Client: What is the target, and where does the binder sit on it?

Consultant: It is a DUF1579 domain-containing protein from Flavobacteriaceae. The site lies mostly on strands, with loops alongside, and mixes hydrophobic patches with many charged residues. All the structures and binding outcomes we discuss are computed, and none is measured.

Client: Here is the target sequence: MTKTIDSRFVGKWKGSDEGKVIPGQINFWMMHRKINGTFEIIFETHYEDGTAEQFFETGNWYVIDDVFYEYRESDEQTDAYQFEFLSPQIIQFIEINSDNENLYIFKDYKLIEN

And here is the starting design, an 80-residue minibinder: EEEEEELGLLSPEEMRETFELYWLLEDEFDAWEAAARKSGLLSPEELEEARKAFEDFFEDFMRNASSPSFSERKKKRRRR

Backbone model:
Amino acid sequence: MTKTIDSRFVGKWKGSDEGKVIPGQINFWMMHRKINGTFEIIFETHYEDGTAEQFFETGNWYVIDDVFYEYRESDEQTDAYQFEFLSPQIIQFIEINSDNENLYIFKDYKLIEN
Amino acid sequence: EEEEEELGLLSPEEMRETFELYWLLEDEFDAWEAAARKSGLLSPEELEEARKAFEDFFEDFMRNASSPSFSERKKKRRRR
């Protein structure tokens, strides 16, 4: 299996899980995927009690056979997603290997380019 | 009066603004890098070292300004 860097994913993106991933929390992110297969991301996590936290993460991304992979350095986990470009500026991701038939679907929206 | 070192945690708004500012600085760095490469005054190794230094500075800043990672906090992790 050969990892590839699909240039369509490169750039600066934002999104949200809309509270649909982990009960009681809502996440927003802003990220930069780089052509060298690295990424940097910030998360803004809002909890049920009204508090919020900010996280900064780094890792690697790549594509194998039309599946998008995201390796996170902090916990050494790799997530896999099916994806569809709804436009060059909007990517829909669908989590693979959900435990309970519920799909986790989210979108990256491309930020203004210079 | 500095009995406890305050982590330089940024507010949500400050974090977003800082990340966006970094992207603007990165654009300026990219322009500089392109010009430096065209001039031939710096070797490929020197250009690579400059980019790494730029990126390392930002990453260190952001890690010091944010909450500890999931593995360090041992909290239930958000997914992606």
């Amino acid at each position: 299996m050969t990892k590839t860097i699909d240039s369509r994913f490169v750039g600066k993106w934002k999104g949200s899980d809309e509270g649909k991933v982990i009960p009681g929390q809502i996440n927003f992110w802003m990220m930069h995927r780089k052509i060298n297969g690295t990424f940097e991301i910030i998360f803004e996590t809002h909890y049920e009690d009204g508090t919020a936290e900010q996280f900064f993460e780094t890792g690697n991304w790549y594509v194998i056979d039309d599946v998008f992979y995201e390796y996170r350095e902090s916990d050494e986990q790799t997530d896999a997603y099916q994806f569809e470009f709804l436009s060059p500026q909007i990517i829909q991701f669908i989590e693979i290997n959900s435990d309970n038939e519920n799909l986790y679907i989210f979108k990256d929206y491309k930020l203004i380019e210079n | 009066e500095e009995e406890e070192e305050e982590l330089g945690l940024l507010s949500p708004e400050e974090m977003r603004e800082t990340f966006e500012l970094y992207w603007l600085l990165e654009d300026e760095f990219d322009a500089w890098e392109a010009a430096a490469r065209k001039s031939g005054l710096l070797s490929p190794e020197e250009l690579e070292e400059a980019r790494k230094a730029f990126e390392d500075f930002f990453e260190d800043f952001m890690r010091n300004a944010s909450s500890p990672s999931f593995s360090e906090r041992k909290k239930k992790r958000r997914r992606r």

That is our reference until a step improves on it. Is Arg80Trp in the binder harmful or helpful to the complex?

Consultant: Neither; it is predicted to be roughly neutral, so the reference stays. At the tip of the binder's tail, arginine forms salt bridges with target Glu70 and Asp108 and touches Phe43 and Phe106, but sits near the like-charged Arg33. Tryptophan trades all this for contact with target Arg72, while binder Arg79 picks up Phe106. The gains and losses may cancel.

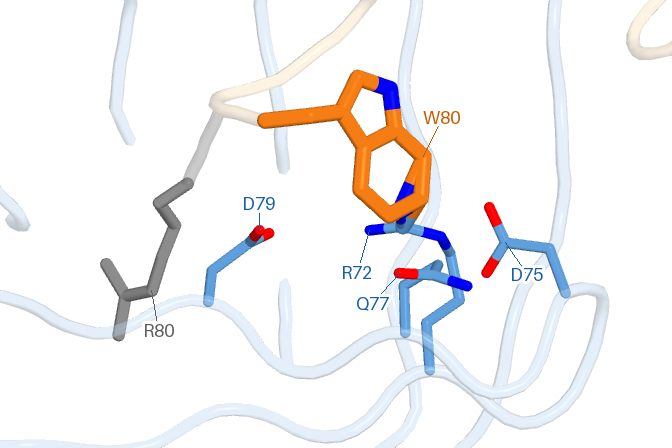
Arg80Trp, with the old binder laid onto the new pose, the old side chain gray, the new one orange, and target Arg72, Asp75, Gln77 and Asp79 blue. In every panel, a dashed line is a polar contact in that particular model; some don't hold up in repeat predictions, and the text doesn't count them.

Client: How would you describe the impact of Glu26Leu with Arg77Asn?

Consultant: Negative, the predictions say. Glu26 in the first helix bonds to target His32 and Lys34, and Arg77 in the tail pairs with target Asp75. Removing two salt bridges could explain the loss, but the variant cannot be placed reliably, so its contacts are unknown.

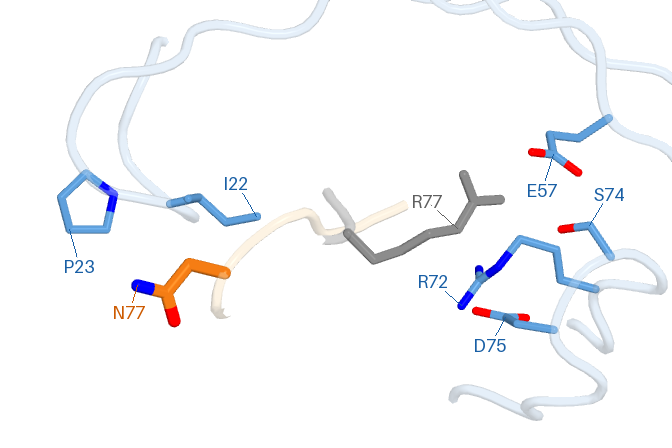
Arg77Asn, with the variant laid onto the earlier pose, near target Glu57, Arg72 and Asp75.

Client: Say what Arg63Gln with Arg73Ile does to the interaction.

Consultant: It loosens the modelled interaction. Arg63 in the second helix lies against target Phe56 and hydrogen-bonds to Thr58, whereas Arg73 in the third only grazes target Phe55. Arg63 seems to have more to lose, but no dependable pose emerges to show what the replacements do.

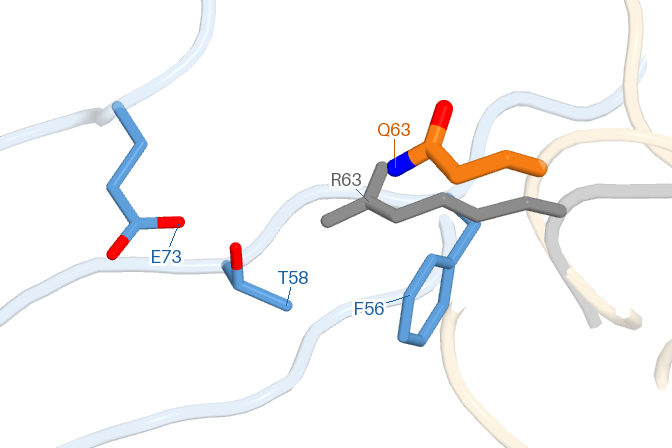
Arg63Gln beside target Phe56, Thr58 and Glu73.

Client: I only have budget for variants that improve binding. Does Phe19Thr with Lys76Arg qualify?

Consultant: It qualifies; predicted binding goes up, and this becomes the reference. Phe19 in the first helix covers target Met30, Met31, Glu40, Ile41 and Ile42; threonine keeps only Ile42. Nearby, binder Trp23 gains a hydrogen bond to target Glu40, and binder Tyr22 reaches target Phe56. In the tail, Lys76 hardly meets target Ile22, while arginine rests on target Tyr47 and hydrogen-bonds to it. The smaller threonine may let its neighbours settle in, though either mutation could carry the gain.

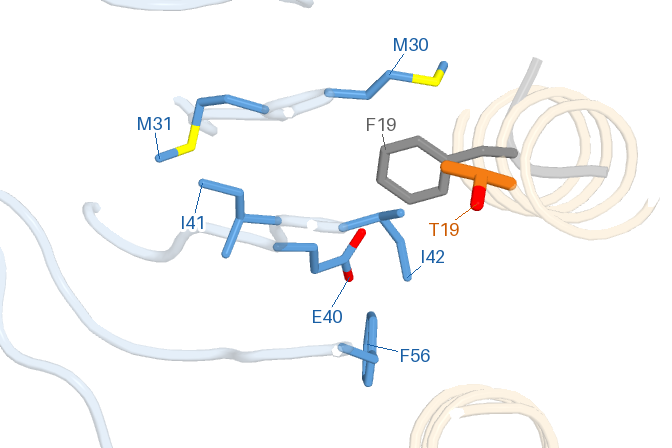
Phe19Thr among target Met30, Glu40, Ile42 and Phe56.

Client: What's the likely effect of Glu59His?

Consultant: A predicted gain in binding, so His59 joins the reference. The glutamate in the binder's second helix sits close to target Glu40, negative against negative. Histidine hydrogen-bonds to that residue and lies against target Phe56 and Thr58. This mutation comes alone, and replacing repulsion with a bond is a plausible reason for its benefit.

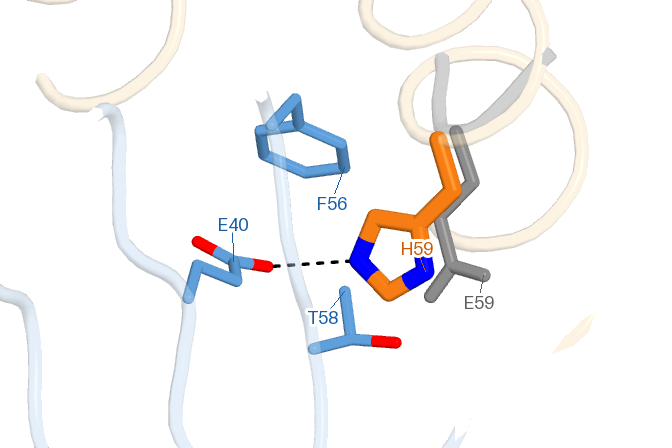
Glu59His with target Glu40, Phe56 and Thr58.

Client: Is His59Asn with Ser67Thr harmful or helpful?

Consultant: Very harmful, as modelled. The shorter asparagine only brushes the three target residues that histidine engages. In the loop after the second helix, Thr67 keeps serine's bonds to the backbone of target Gln54, but loses the hydrogen bond to Glu53 and contact with Phe55. The pose also shifts, and both mutations may contribute.

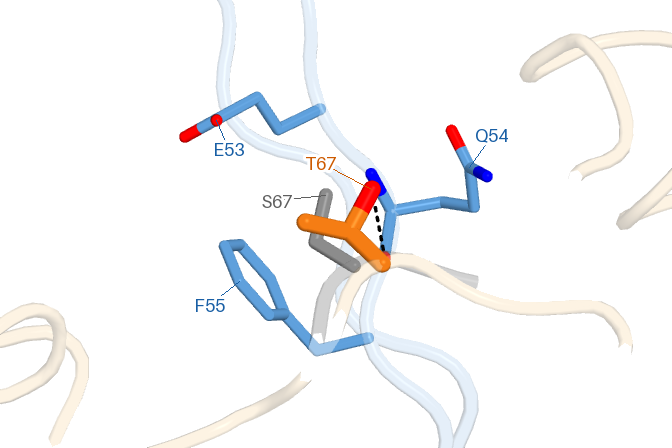
Ser67Thr beside target Glu53, Gln54 and Phe55.

Client: How would you describe the impact of Pro68Ile with Ser71Gln?

Consultant: Positive, by prediction, and both enter the reference. Pro68 in the binder's loop has no lasting contact, whereas isoleucine rests against target Glu53 and Phe55. In the third helix, Ser71 skims target Asp75 and glutamine finds no regular partner. Hydrophobic cover for Phe55 is an appealing explanation, but the pose moves too, with binder Phe70 meeting target Ser74 and binder Arg79 pairing with target Glu95.

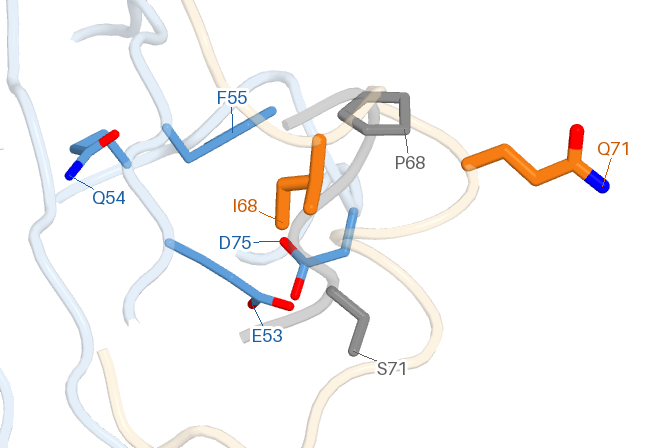
Pro68Ile and Ser71Gln with target Glu53, Gln54, Phe55 and Asp75.

Client: Say what Trp23Tyr with Ile68Trp does to the interaction.

Consultant: It greatly loosens the predicted interaction. Trp23 in the first helix spans target Lys12, Met30, Met31 and His32 and hydrogen-bonds to Glu40. Tyrosine may be too small for that job, and tryptophan too bulky for Ile68's place against target Glu53 and Phe55. With no trustworthy pose for the variant, both ideas are conjecture.

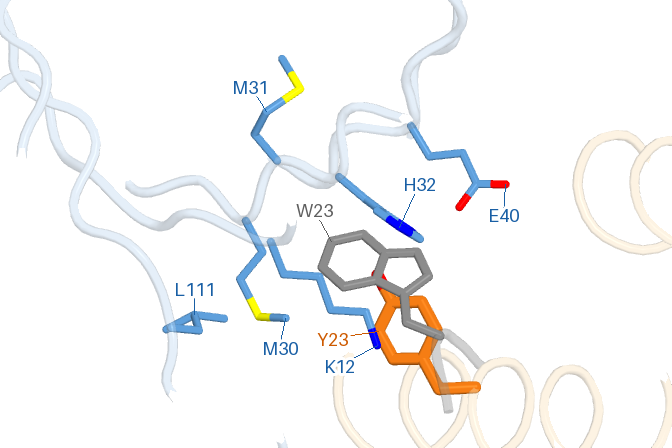
Trp23Tyr among target Lys12, Met30, His32 and Glu40.

Client: Does Phe70Pro earn a place in my budget?

Consultant: It doesn't; computed binding drops sharply. Phe70 in the third helix lies against target Phe55, Glu73 and Ser74, and proline holds none of them. Binder Arg73 also loses target Phe43. New contacts from binder Leu10 and Arg76 apparently cannot make up for the missing ring, and proline may also disturb the local backbone.

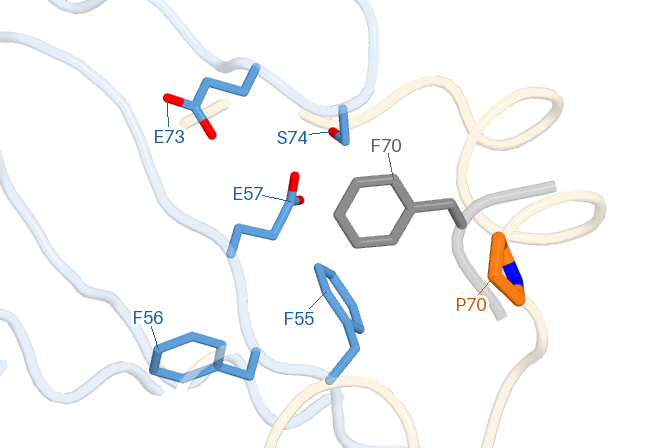
Phe70Pro near target Phe55, Glu73 and Ser74.

Client: What's the likely effect of Phe70Ala with Arg73Phe?

Consultant: A loss in binding is expected. In the third helix, Ala70 keeps target Phe55 but no longer reaches Glu73 or Ser74. Phe73 touches target Phe43 and Phe55, just as arginine does. Reduced coverage at position 70 may matter, as may removing a positive charge near an acidic surface.

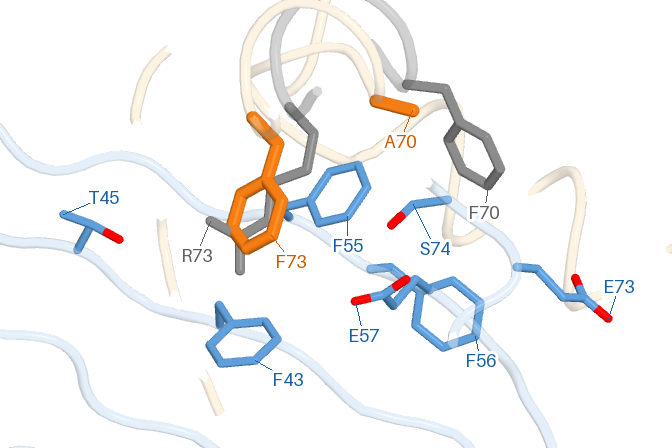
Arg73Phe and Phe70Ala with target Phe43, Phe55, Glu73 and Ser74.

Client: Is Tyr22Phe with Met62Phe harmful or helpful?

Consultant: Harmful, by a wide predicted margin. Tyr22 in the first helix hydrogen-bonds to target Glu40 and leans on Phe56; without the hydroxyl, the ring has no stable contact. In the second helix, Phe62 keeps methionine's contact with target Phe56 and adds Ile42. The lost bond may be costly, or the larger residue at 62 may displace its neighbours.

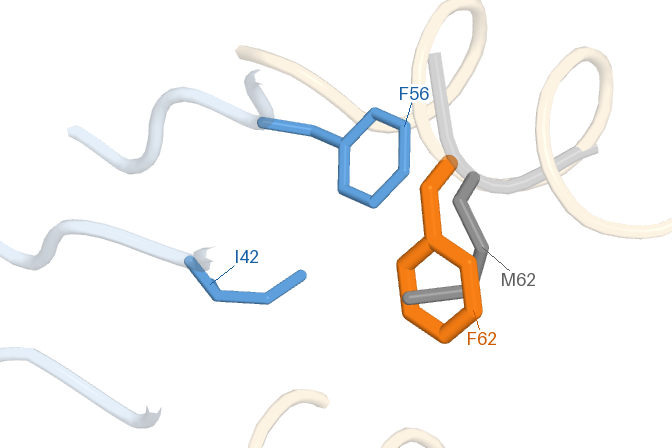
Met62Phe beside target Ile42 and Phe56.

Client: How would you describe the impact of Arg63Lys with Arg79Thr?

Consultant: Most likely negative, going by the predictions. Binder Arg63 now has a salt bridge to target Glu73, and lysine, despite its charge, only rests on Phe56. In the tail, Arg79 pairs with target Glu95 and touches Val21, Ile22, Asn100 and Tyr104; threonine retains just Tyr104. Arginine's reach may count at both positions.

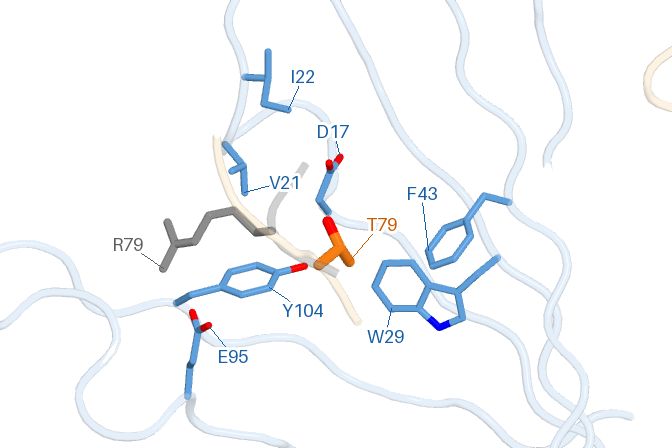
Arg79Thr among target Val21, Ile22, Glu95 and Tyr104.

Client: Say what Phe70Tyr with Arg73Tyr does to the interaction.

Consultant: It loosens the computed interaction. Binder Tyr70 keeps target Phe55 and Ser74 and adds a hydrogen bond to the latter's backbone, but loses Glu73. Binder Tyr73 keeps target Phe55 while exchanging Phe43 for Glu57. The extra bond seems insufficient to offset the altered packing or lost charge.

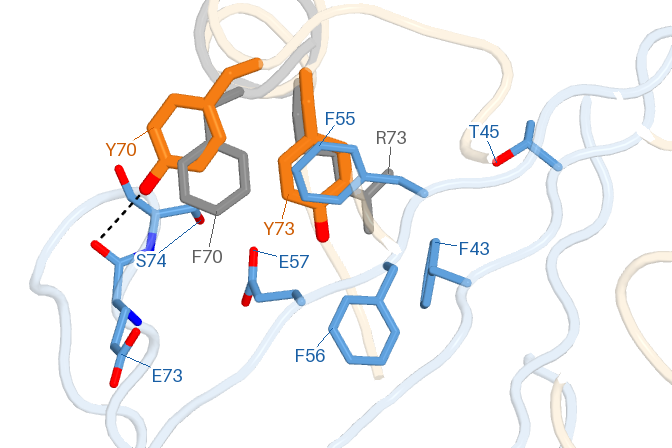
Arg73Tyr and Phe70Tyr with target Phe43, Phe55, Glu57 and Ser74.

Client: On the same budget, does Arg63Tyr with Ser66Ile qualify?

Consultant: It doesn't; predicted binding falls steeply. Tyr63 gives up the salt bridge to target Glu73 and scarcely reaches Phe56. In the binder's loop, Ser66 hydrogen-bonds to the backbone of target Phe56. Isoleucine cannot make that side-chain bond, though it touches target Ile42, Gln54 and Phe55. Binder Ser67 also loses its bonds to the backbone of target Gln54, suggesting that bulk here pries the loop off the strand.

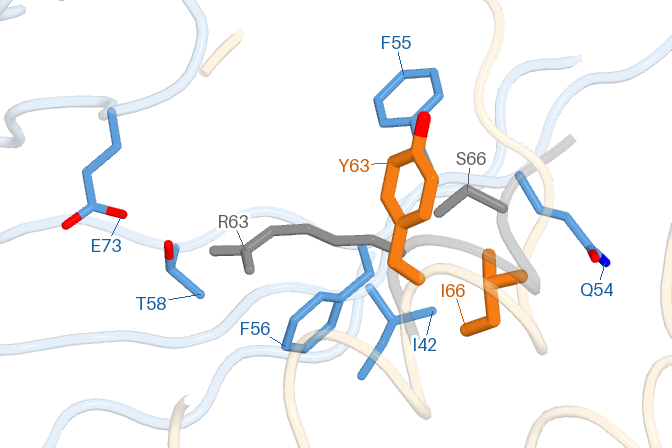
Ser66Ile and Arg63Tyr with target Ile42, Gln54, Phe56 and Glu73.

Client: What's the likely effect of Phe70Leu with Lys74Tyr?

Consultant: Likely a loss in modelled binding. In the third helix, Leu70 holds target Phe55 and Ser74 but not Glu73. Binder Lys74 touches target Ser74 and Asp75, while tyrosine keeps only Asp75 and offers it no positive charge. Either change could be responsible.

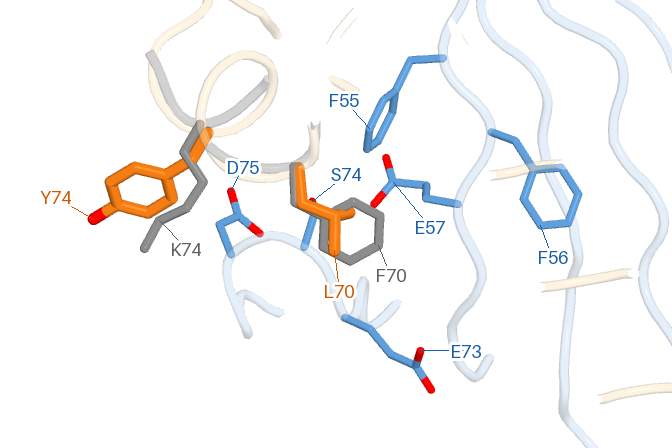
Phe70Leu and Lys74Tyr with target Phe55, Glu73, Ser74 and Asp75.

Client: Is Arg63Phe with Arg79Leu harmful or helpful?

Consultant: Harmful, according to the predictions. Binder Phe63 lies on target Phe56, and binder Leu79 nestles among target Asp17, Val21, Ile22, Asn27 and Tyr104. However, the salt bridges to target Glu73 and Glu95 disappear, and binder Phe70 leaves target Phe55. Hydrophobic contact appears a poor substitute for these charge pairs.

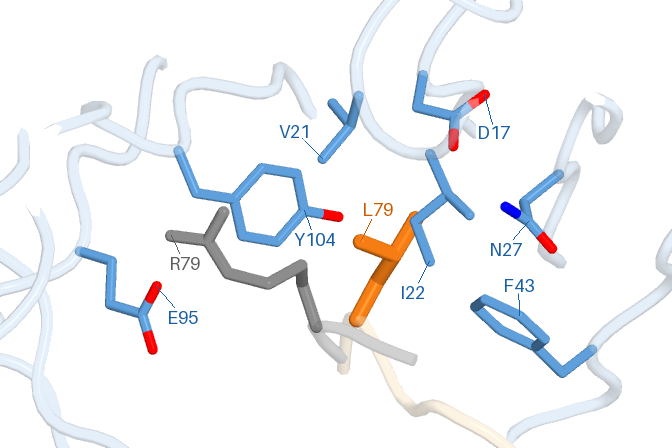
Arg79Leu among target Asp17, Val21, Ile22, Glu95 and Tyr104.

Client: How would you describe the impact of Met15Phe with Glu20Leu?

Consultant: Positive, as computed, so this becomes the reference. Both sit in the first helix. Phe15 keeps methionine's contacts with target Ile42 and Gln54 and extends to Phe55. Leu20 touches target Met30 as glutamate does, but gives it a nonpolar partner. Better hydrophobic matching is plausible at both, though their contributions cannot be separated.

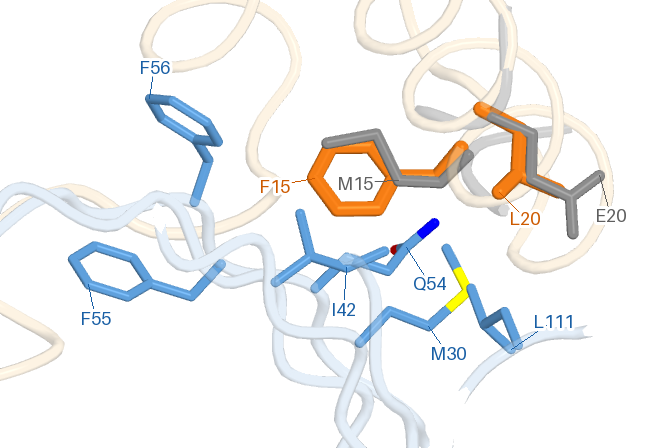
Met15Phe and Glu20Leu with target Met30, Ile42, Gln54 and Phe55.

Client: Which design is best overall?

Consultant: That one, which is predicted to bind far better than the start and has a confidently modelled interface. It carries Met15Phe, Phe19Thr, Glu20Leu, Glu59His, Pro68Ile, Ser71Gln and Lys76Arg.

Its sequence is: EEEEEELGLLSPEEFRETTLLYWLLEDEFDAWEAAARKSGLLSPEELEEARKAFEDFFHDFMRNASSISFQERKKRRRRR

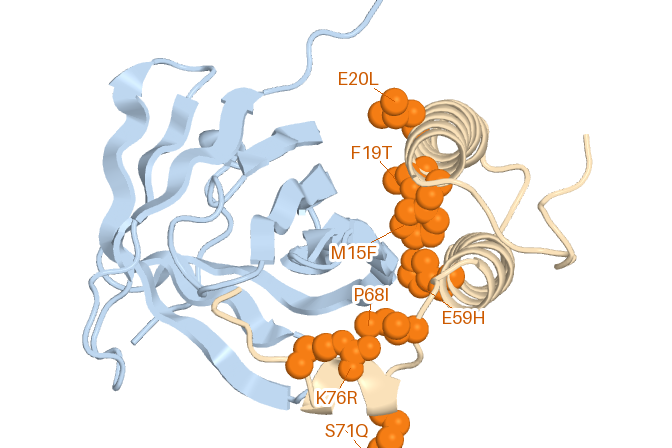
The whole final complex, with the target pale blue, the binder pale orange, and side chains that differ from the start as orange spheres.

Client: So what does this target want from a binder?

Consultant: The predictions favor nonpolar cover for target Met30, Ile42, Phe55 and Phe56, supplied by binder Phe15, Leu20, Met62, Ile68 and Phe70, alongside a modest Thr19. They also favor hydrogen-bond donors around target Glu40: binder Tyr22, Trp23 and His59. Small serines at binder positions 66 and 67 fasten the loop to the target's strand backbone.

Around that core, they favor complementary charges. Binder Glu26 and Asp27 meet target lysines, while binder arginines at 16, 63, 76, 78, 79 and 80 meet acidic residues, although position 80 tolerates tryptophan.

Single mutations argue against an acid at binder position 59 and proline at 70. Paired mutations suggest, less directly, avoiding other replacements for Phe70, bulk at 66, the loss of arginine at 63 or 79, and trimming the side chains that bond to target Glu40.